Side-chain swaps in an antibody against an Amycolatopsis STAS domain protein

The target is a STAS domain protein from Amycolatopsis: MTTIVFDTLTCTWTTPEEQTALLRLDGDLDHSCSAEFAELIATRLAATPGLRTLRLDCGALGRCDTSGLSALLMTRRHTEAAGVVLRLDNRGAALERLLGVTGTRYYLTGEAAADRERRDT

The starting antibody Fv, numbered sequentially along each chain: VH: QVQLVQSGAEVKKPGSSVKVSCKASGYDFDLDAIHWVRQAPGQGLEWMGVILVGDGLTDYNQRFKGRVTITADESTSTAYMELSSLRSEDTAVYYCARADYDPLFFEYWGQGTLVTVSS VL: DIVMTQTPLSLSVTPGQPASISCRSSRSVDQRYGFQILHWYLQKPGQSPQLLIYKISNRAIGVPDRFSGSGSGTDFTLKISRVEAEDVGVYYCSQRYLLKSTFGQGTKLEIK

Backbone model:
Amino acid sequence: MTTIVFDTLTCTWTTPEEQTALLRLDGDLDHSCSAEFAELIATRLAATPGLRTLRLDCGALGRCDTSGLSALLMTRRHTEAAGVVLRLDNRGAALERLLGVTGTRYYLTGEAAADRERRDT
Amino acid sequence: QVQLVQSGAEVKKPGSSVKVSCKASGYDFDLDAIHWVRQAPGQGLEWMGVILVGDGLTDYNQRFKGRVTITADESTSTAYMELSSLRSEDTAVYYCARADYDPLFFEYWGQGTLVTVSS
Amino acid sequence: DIVMTQTPLSLSVTPGQPASISCRSSRSVDQRYGFQILHWYLQKPGQSPQLLIYKISNRAIGVPDRFSGSGSGTDFTLKISRVEAEDVGVYYCSQRYLLKSTFGQGTKLEIK
């Protein structure tokens, strides 16, 4: 278990299974920490050869703005380069809306676009 | 049917502020993103910013450097764009637009609001 | 920041003749993942802009098949196979990246 503290975000790295890492996100992923967050991911992936899956636990994630989203996109690029599957677990409603309106859901999660609720329902 | 209806034309002095409204109807406003785009006379379209209604997340064109503030009031299904420290070059038609999530294009536009900044 | 550059900025076309408008992006467009998308809009005189072509080459509902879009990488083209009087207006290419949109300068189409 390794805990990394940024300005607005606390991350906890664990290995619950062989070849699987879990990074719990607690707090806000925004411009104050997004670059350091992306570098943390790159560093941990390099230090963990043989990793197959990286799970980001978003259950305690607060605010994620467009800087935070850019860090998630960079995370996806890092995991792809390392041959690691990225998962975003326990996504809250605000993050789901951000992924929907930006069109990033498929790239970050592998899931098809969610139902759009832009019309009368 | 989806409609975006904007407030009427305004005449402002340099240094003042303007707040343009955009009332939405015909869809679930709470699950939407409202964009603002302006067009100076004889010029092209310029994206100003966006609000994700519901959570209040905003993003702005850095050209405006904090002069633009976009808000929304879910109870009236109305988005607002406020531009402060007005200059003569801010004379333009201001549009609100609703983005379709897939394929992320502006499907519905307001009728536009002319803001004239003159001394 | 993304810059979209259109050429020409003005076009005068005899009815029935073809027209072609170019759009260059300062950054390569990759639409595979859905968050970076190129569109075309038309603004007819006195009207709000309207969607013409989405995702480089798909016509919006109600757009005649004389309009077509193509391109890849940084270079994109809108073509009108036979210009009609109702095609008068200003054509904009636009790139949507995440929440942000960037428009080209516009190309004014007039009938000769």

All structures and binding outcomes here come from computation, not experiment.

The first design swaps light-chain R96->K, and predicted affinity holds steady. Arginine hydrogen-bonds to the backbone of target V101, whereas lysine only grazes that residue. The pose shifts and heavy-chain Y101 settles against target T102 and G103, which may offset the loss. The starting antibody remains the running best.

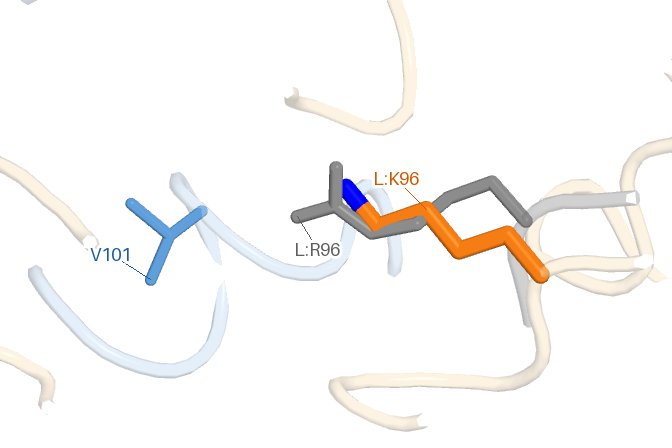
Light-chain R96->K beside target V101, with the old side chain gray, the new one orange and the target blue. The close-ups each come from a single predicted structure, whose polar contacts are dashed; only those that persist from model to model count as bonds in the text.

With heavy-chain A99->Q, the design comes out ahead in the prediction. Alanine in this CDR-H3 position makes no lasting contact, but glutamine reaches the backbone of target V101 and hydrogen-bonds to it. Its amide probably satisfies a backbone carbonyl near the end of a helix. Heavy-chain D32 also gains a salt bridge to target R116. This becomes the running best.

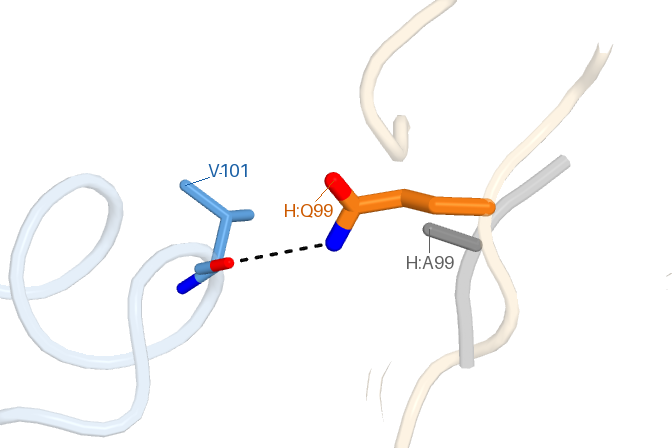
Heavy-chain A99->Q beside target V101.

Combining heavy-chain D30->T and Y101->L with light-chain L98->F makes predicted affinity fall sharply. Heavy-chain positions 30, 32 and 101 all lose hold of target R116. The light-chain phenylalanine keeps target L73 and adds T104, but gives up L69 and T102, perhaps because a rigid ring fits there less well than leucine. No single swap can be blamed.

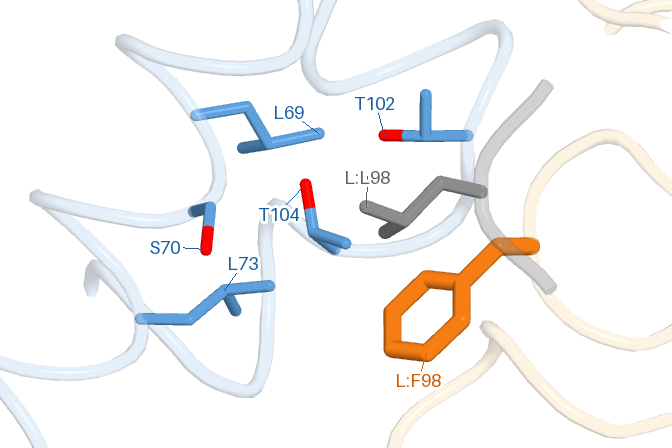
Light-chain L98->F among target L69, S70, L73, T102 and T104.

Heavy-chain D30->E and Y101->L, together with light-chain L99->Y, come out behind in the prediction. The new tyrosine hydrogen-bonds to target T66 and lies against V101 and T102. However, the same heavy-chain contacts with target R116 vanish, as does the hydrogen bond from light-chain R96. Heavy-chain Y101->L is shared with the previous design, making it a suspect, though it is never tested alone.

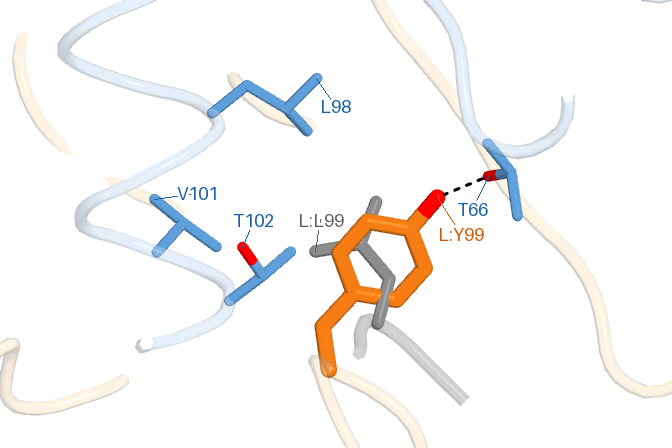
Light-chain L99->Y among target T66, L98, V101 and T102.

On its own, heavy-chain D30->S leaves predicted affinity essentially unchanged. The salt bridge to target R116 goes, and serine only brushes target R97. That bridge therefore seems dispensable, and its loss alone is unlikely to explain the two preceding results.

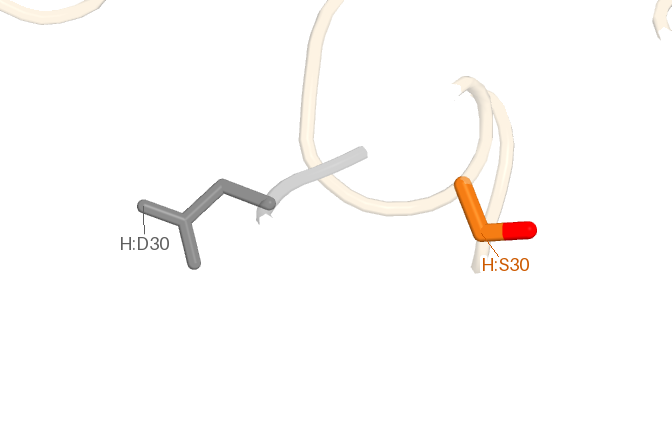
Heavy-chain D30->S, with the old binder laid onto the new pose and no target residue near enough to draw.

Light-chain G34->R comes out level with the running best in the prediction. Glycine in this CDR-L1 position skims target T102 and G103, while arginine rests against G103 without finding a charged partner. Heavy-chain D32 and Y101 lose target R116, so gain and loss may cancel.

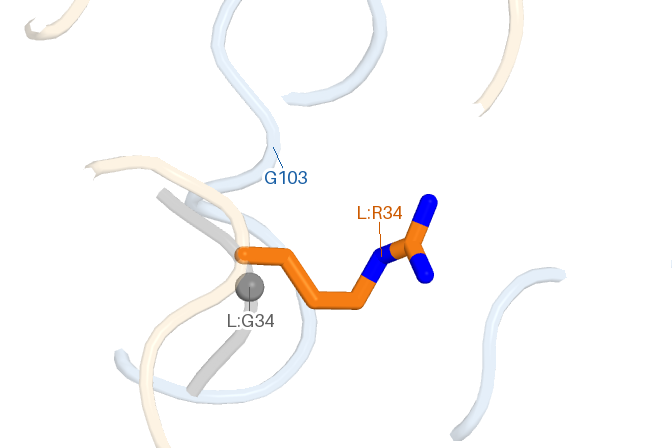
Light-chain G34->R beside target G103.

Predicted affinity falls with heavy-chain L52->S. Leucine in CDR-H2 presses against target V101, which the small, polar serine hardly reaches. With no other contact changing, the likely cost is lost hydrophobic cover over the valine.

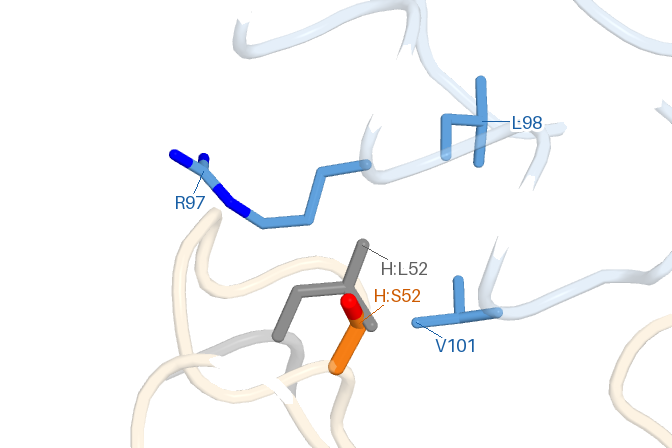
Heavy-chain L52->S near target R97, L98 and V101.

The next design joins heavy-chain L31->Y and D55->E with light-chain F35->L, and the prediction barely moves. Glutamate keeps the salt bridge to target R97 and adds contact with A94. As the pose shifts, heavy-chain position 31 loses its backbone hydrogen bond to that arginine and heavy-chain V53 gains one. Light-chain F35 spans target L73, G103, T104 and Y107, whereas leucine retains only T104, a loss the other changes may mask.

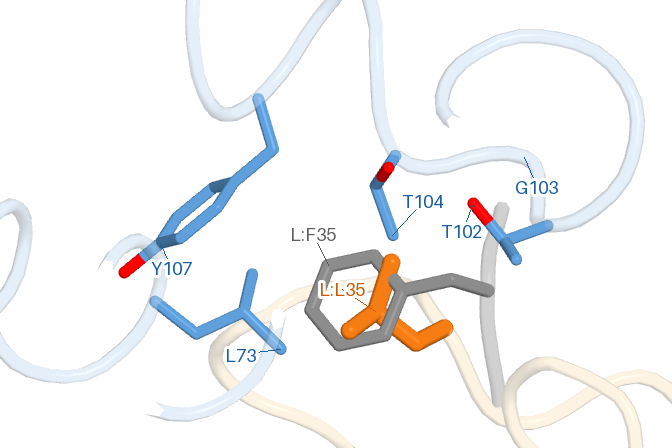
Light-chain F35->L among target L73, T102, G103, T104 and Y107.

Heavy-chain D28->N, D30->S and G54->E together bring no clear change in predicted affinity. In a shifted pose, neither of the first two positions holds the target, so a salt bridge to R116 is lost. The glutamate forms a new one with target R97, plausibly trading one charge pair for another.

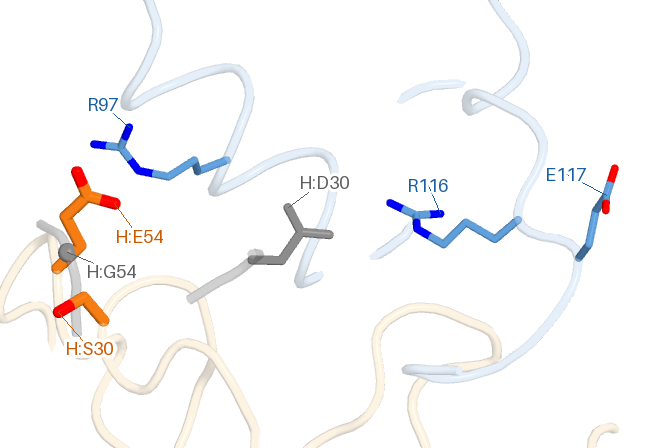
Heavy-chain G54->E and D30->S with target R97, R116 and E117.

Predicted affinity also stays put with heavy-chain D32->N. The neutral amide cannot keep aspartate's salt bridge to target R116, and the pose shifts. This arginine lies in the target's C-terminal tail, where flexibility and exposure to water may make such pairs worth little.

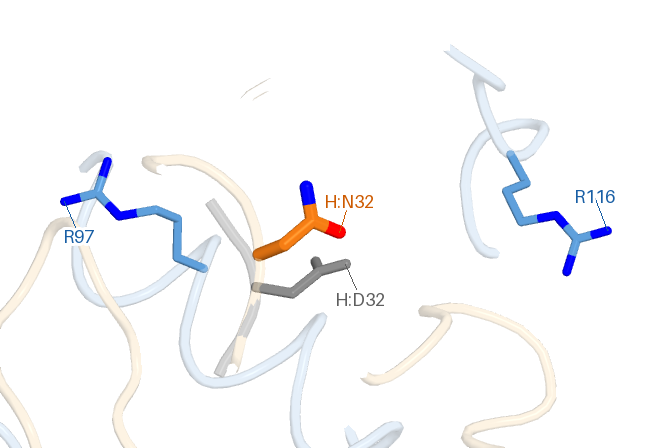
Heavy-chain D32->N with target R97 and R116.

A design carrying heavy-chain D55->W, Q99->L and D100->T comes out far behind in the prediction. Tryptophan lies against target A94 and R97 but cannot form the salt bridge, and leucine cannot supply glutamine's hydrogen bond to target V101. Threonine makes no lasting contact, the pose moves, and heavy-chain D32 and Y101 release target R116. Undoing the glutamine's gain probably contributes, but the swaps cannot be separated.

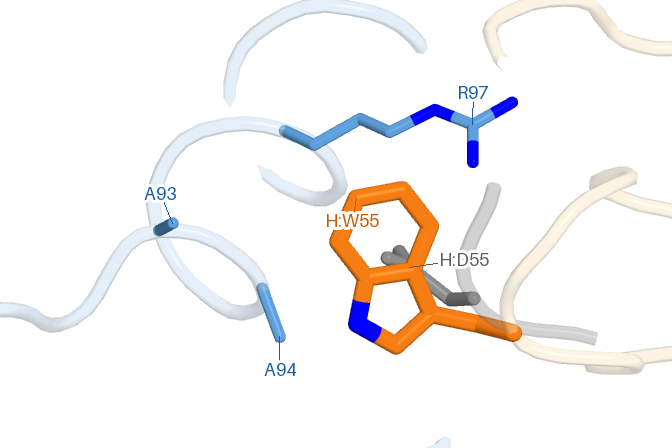
Heavy-chain D55->W beside target A93, A94 and R97.

With heavy-chain F29->I, D30->G and L57->K, predicted affinity falls steeply. Lysine exchanges leucine's contact with target D65 for a hydrogen bond to the backbone of C64, and glycine drops the bridge to target R116. Position 29 stays off the target with either side chain, so any effect there would presumably come through the shape of CDR-H1. The contacts do not single out a cause.

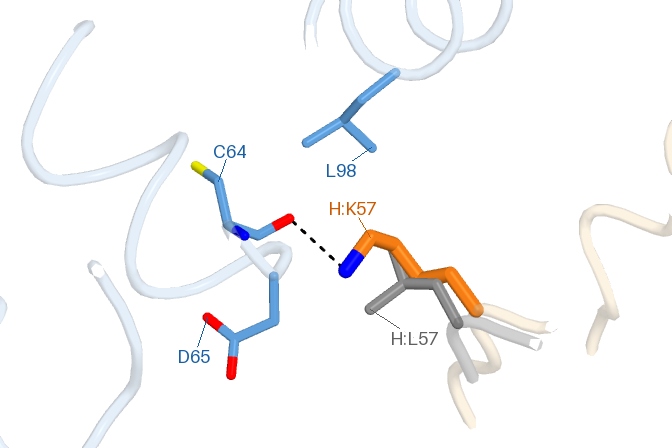
Heavy-chain L57->K near target C64, D65 and L98.

Heavy-chain G54->A and D102->G, combined with light-chain R96->K, make predicted affinity rise. Alanine's methyl group rests on target R97, which glycine only skirts. Neither heavy-chain D102 nor its replacement holds the target, and lysine again gives up the hydrogen bond to target V101. The lysine was neutral alone in the starting antibody, so the gain may come from the methyl group, a freer CDR-H3 or the combination. All three swaps enter the running best.

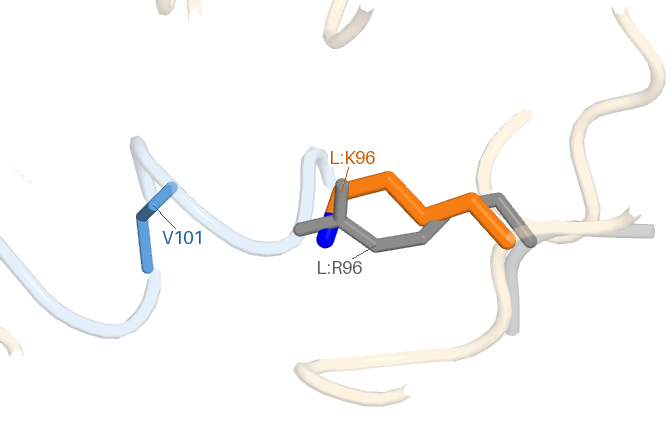
Light-chain R96->K beside target V101.

Heavy-chain L57->Y comes out well behind in the prediction, a large drop. Tyrosine keeps the contact with target D65 and adds a hydrogen bond to the backbone of T66, while heavy-chain D59 also bonds to that threonine. Heavy-chain D28 loses its hydrogen bond to the backbone of target R119, but the contacts hardly explain so large a fall. Given the earlier lysine design, this site may prefer a compact, nonpolar side chain.

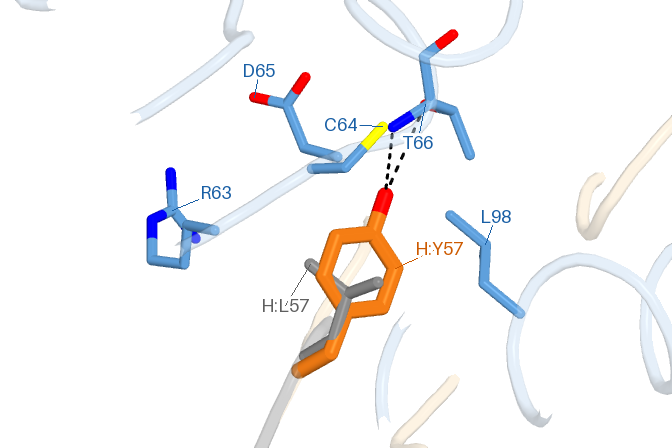
Heavy-chain L57->Y among target R63, C64, D65, T66 and L98.

The best design overall carries heavy-chain G54->A, A99->Q and D102->G with light-chain R96->K, and comes out far ahead of the start in the prediction: VH: QVQLVQSGAEVKKPGSSVKVSCKASGYDFDLDAIHWVRQAPGQGLEWMGVILVADGLTDYNQRFKGRVTITADESTSTAYMELSSLRSEDTAVYYCARQDYGPLFFEYWGQGTLVTVSS VL: DIVMTQTPLSLSVTPGQPASISCRSSRSVDQRYGFQILHWYLQKPGQSPQLLIYKISNRAIGVPDRFSGSGSGTDFTLKISRVEAEDVGVYYCSQKYLLKSTFGQGTKLEIK

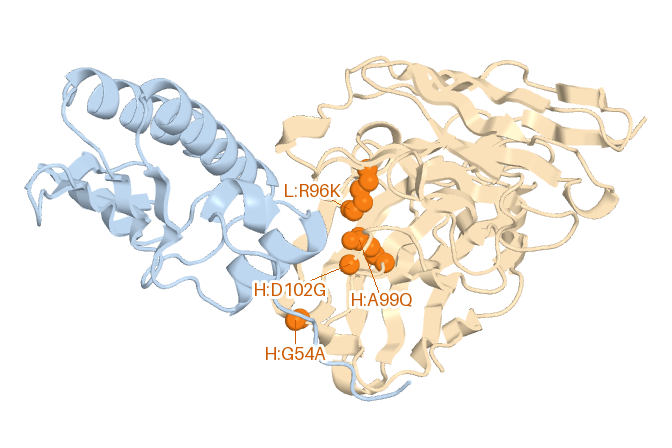
The whole final complex, with the target pale blue, the binder pale orange and side chains that differ from the start as orange spheres.

The predictions favor a binder that covers target L98, V101 and T102 with nonpolar side chains while hydrogen-bonding to the backbone of V101. Single swaps give the firmest support to leucine at heavy-chain 52 and 57 and glutamine at heavy-chain 99. Evidence from combined swaps is weaker, but is consistent with an acidic residue at heavy-chain 55 and alanine at 54 facing target R97, and with keeping heavy-chain Y101 and light-chain L98 and L99. Light-chain Y33 and F35 cover the region around target Y107, although leucine is tolerated at 35 in one combination.

The predictions disfavor a small polar residue at heavy-chain 52, and tyrosine or possibly lysine at heavy-chain 57. Individual salt bridges to target R116 appear expendable, and an added hydrogen bond does not by itself ensure higher predicted affinity.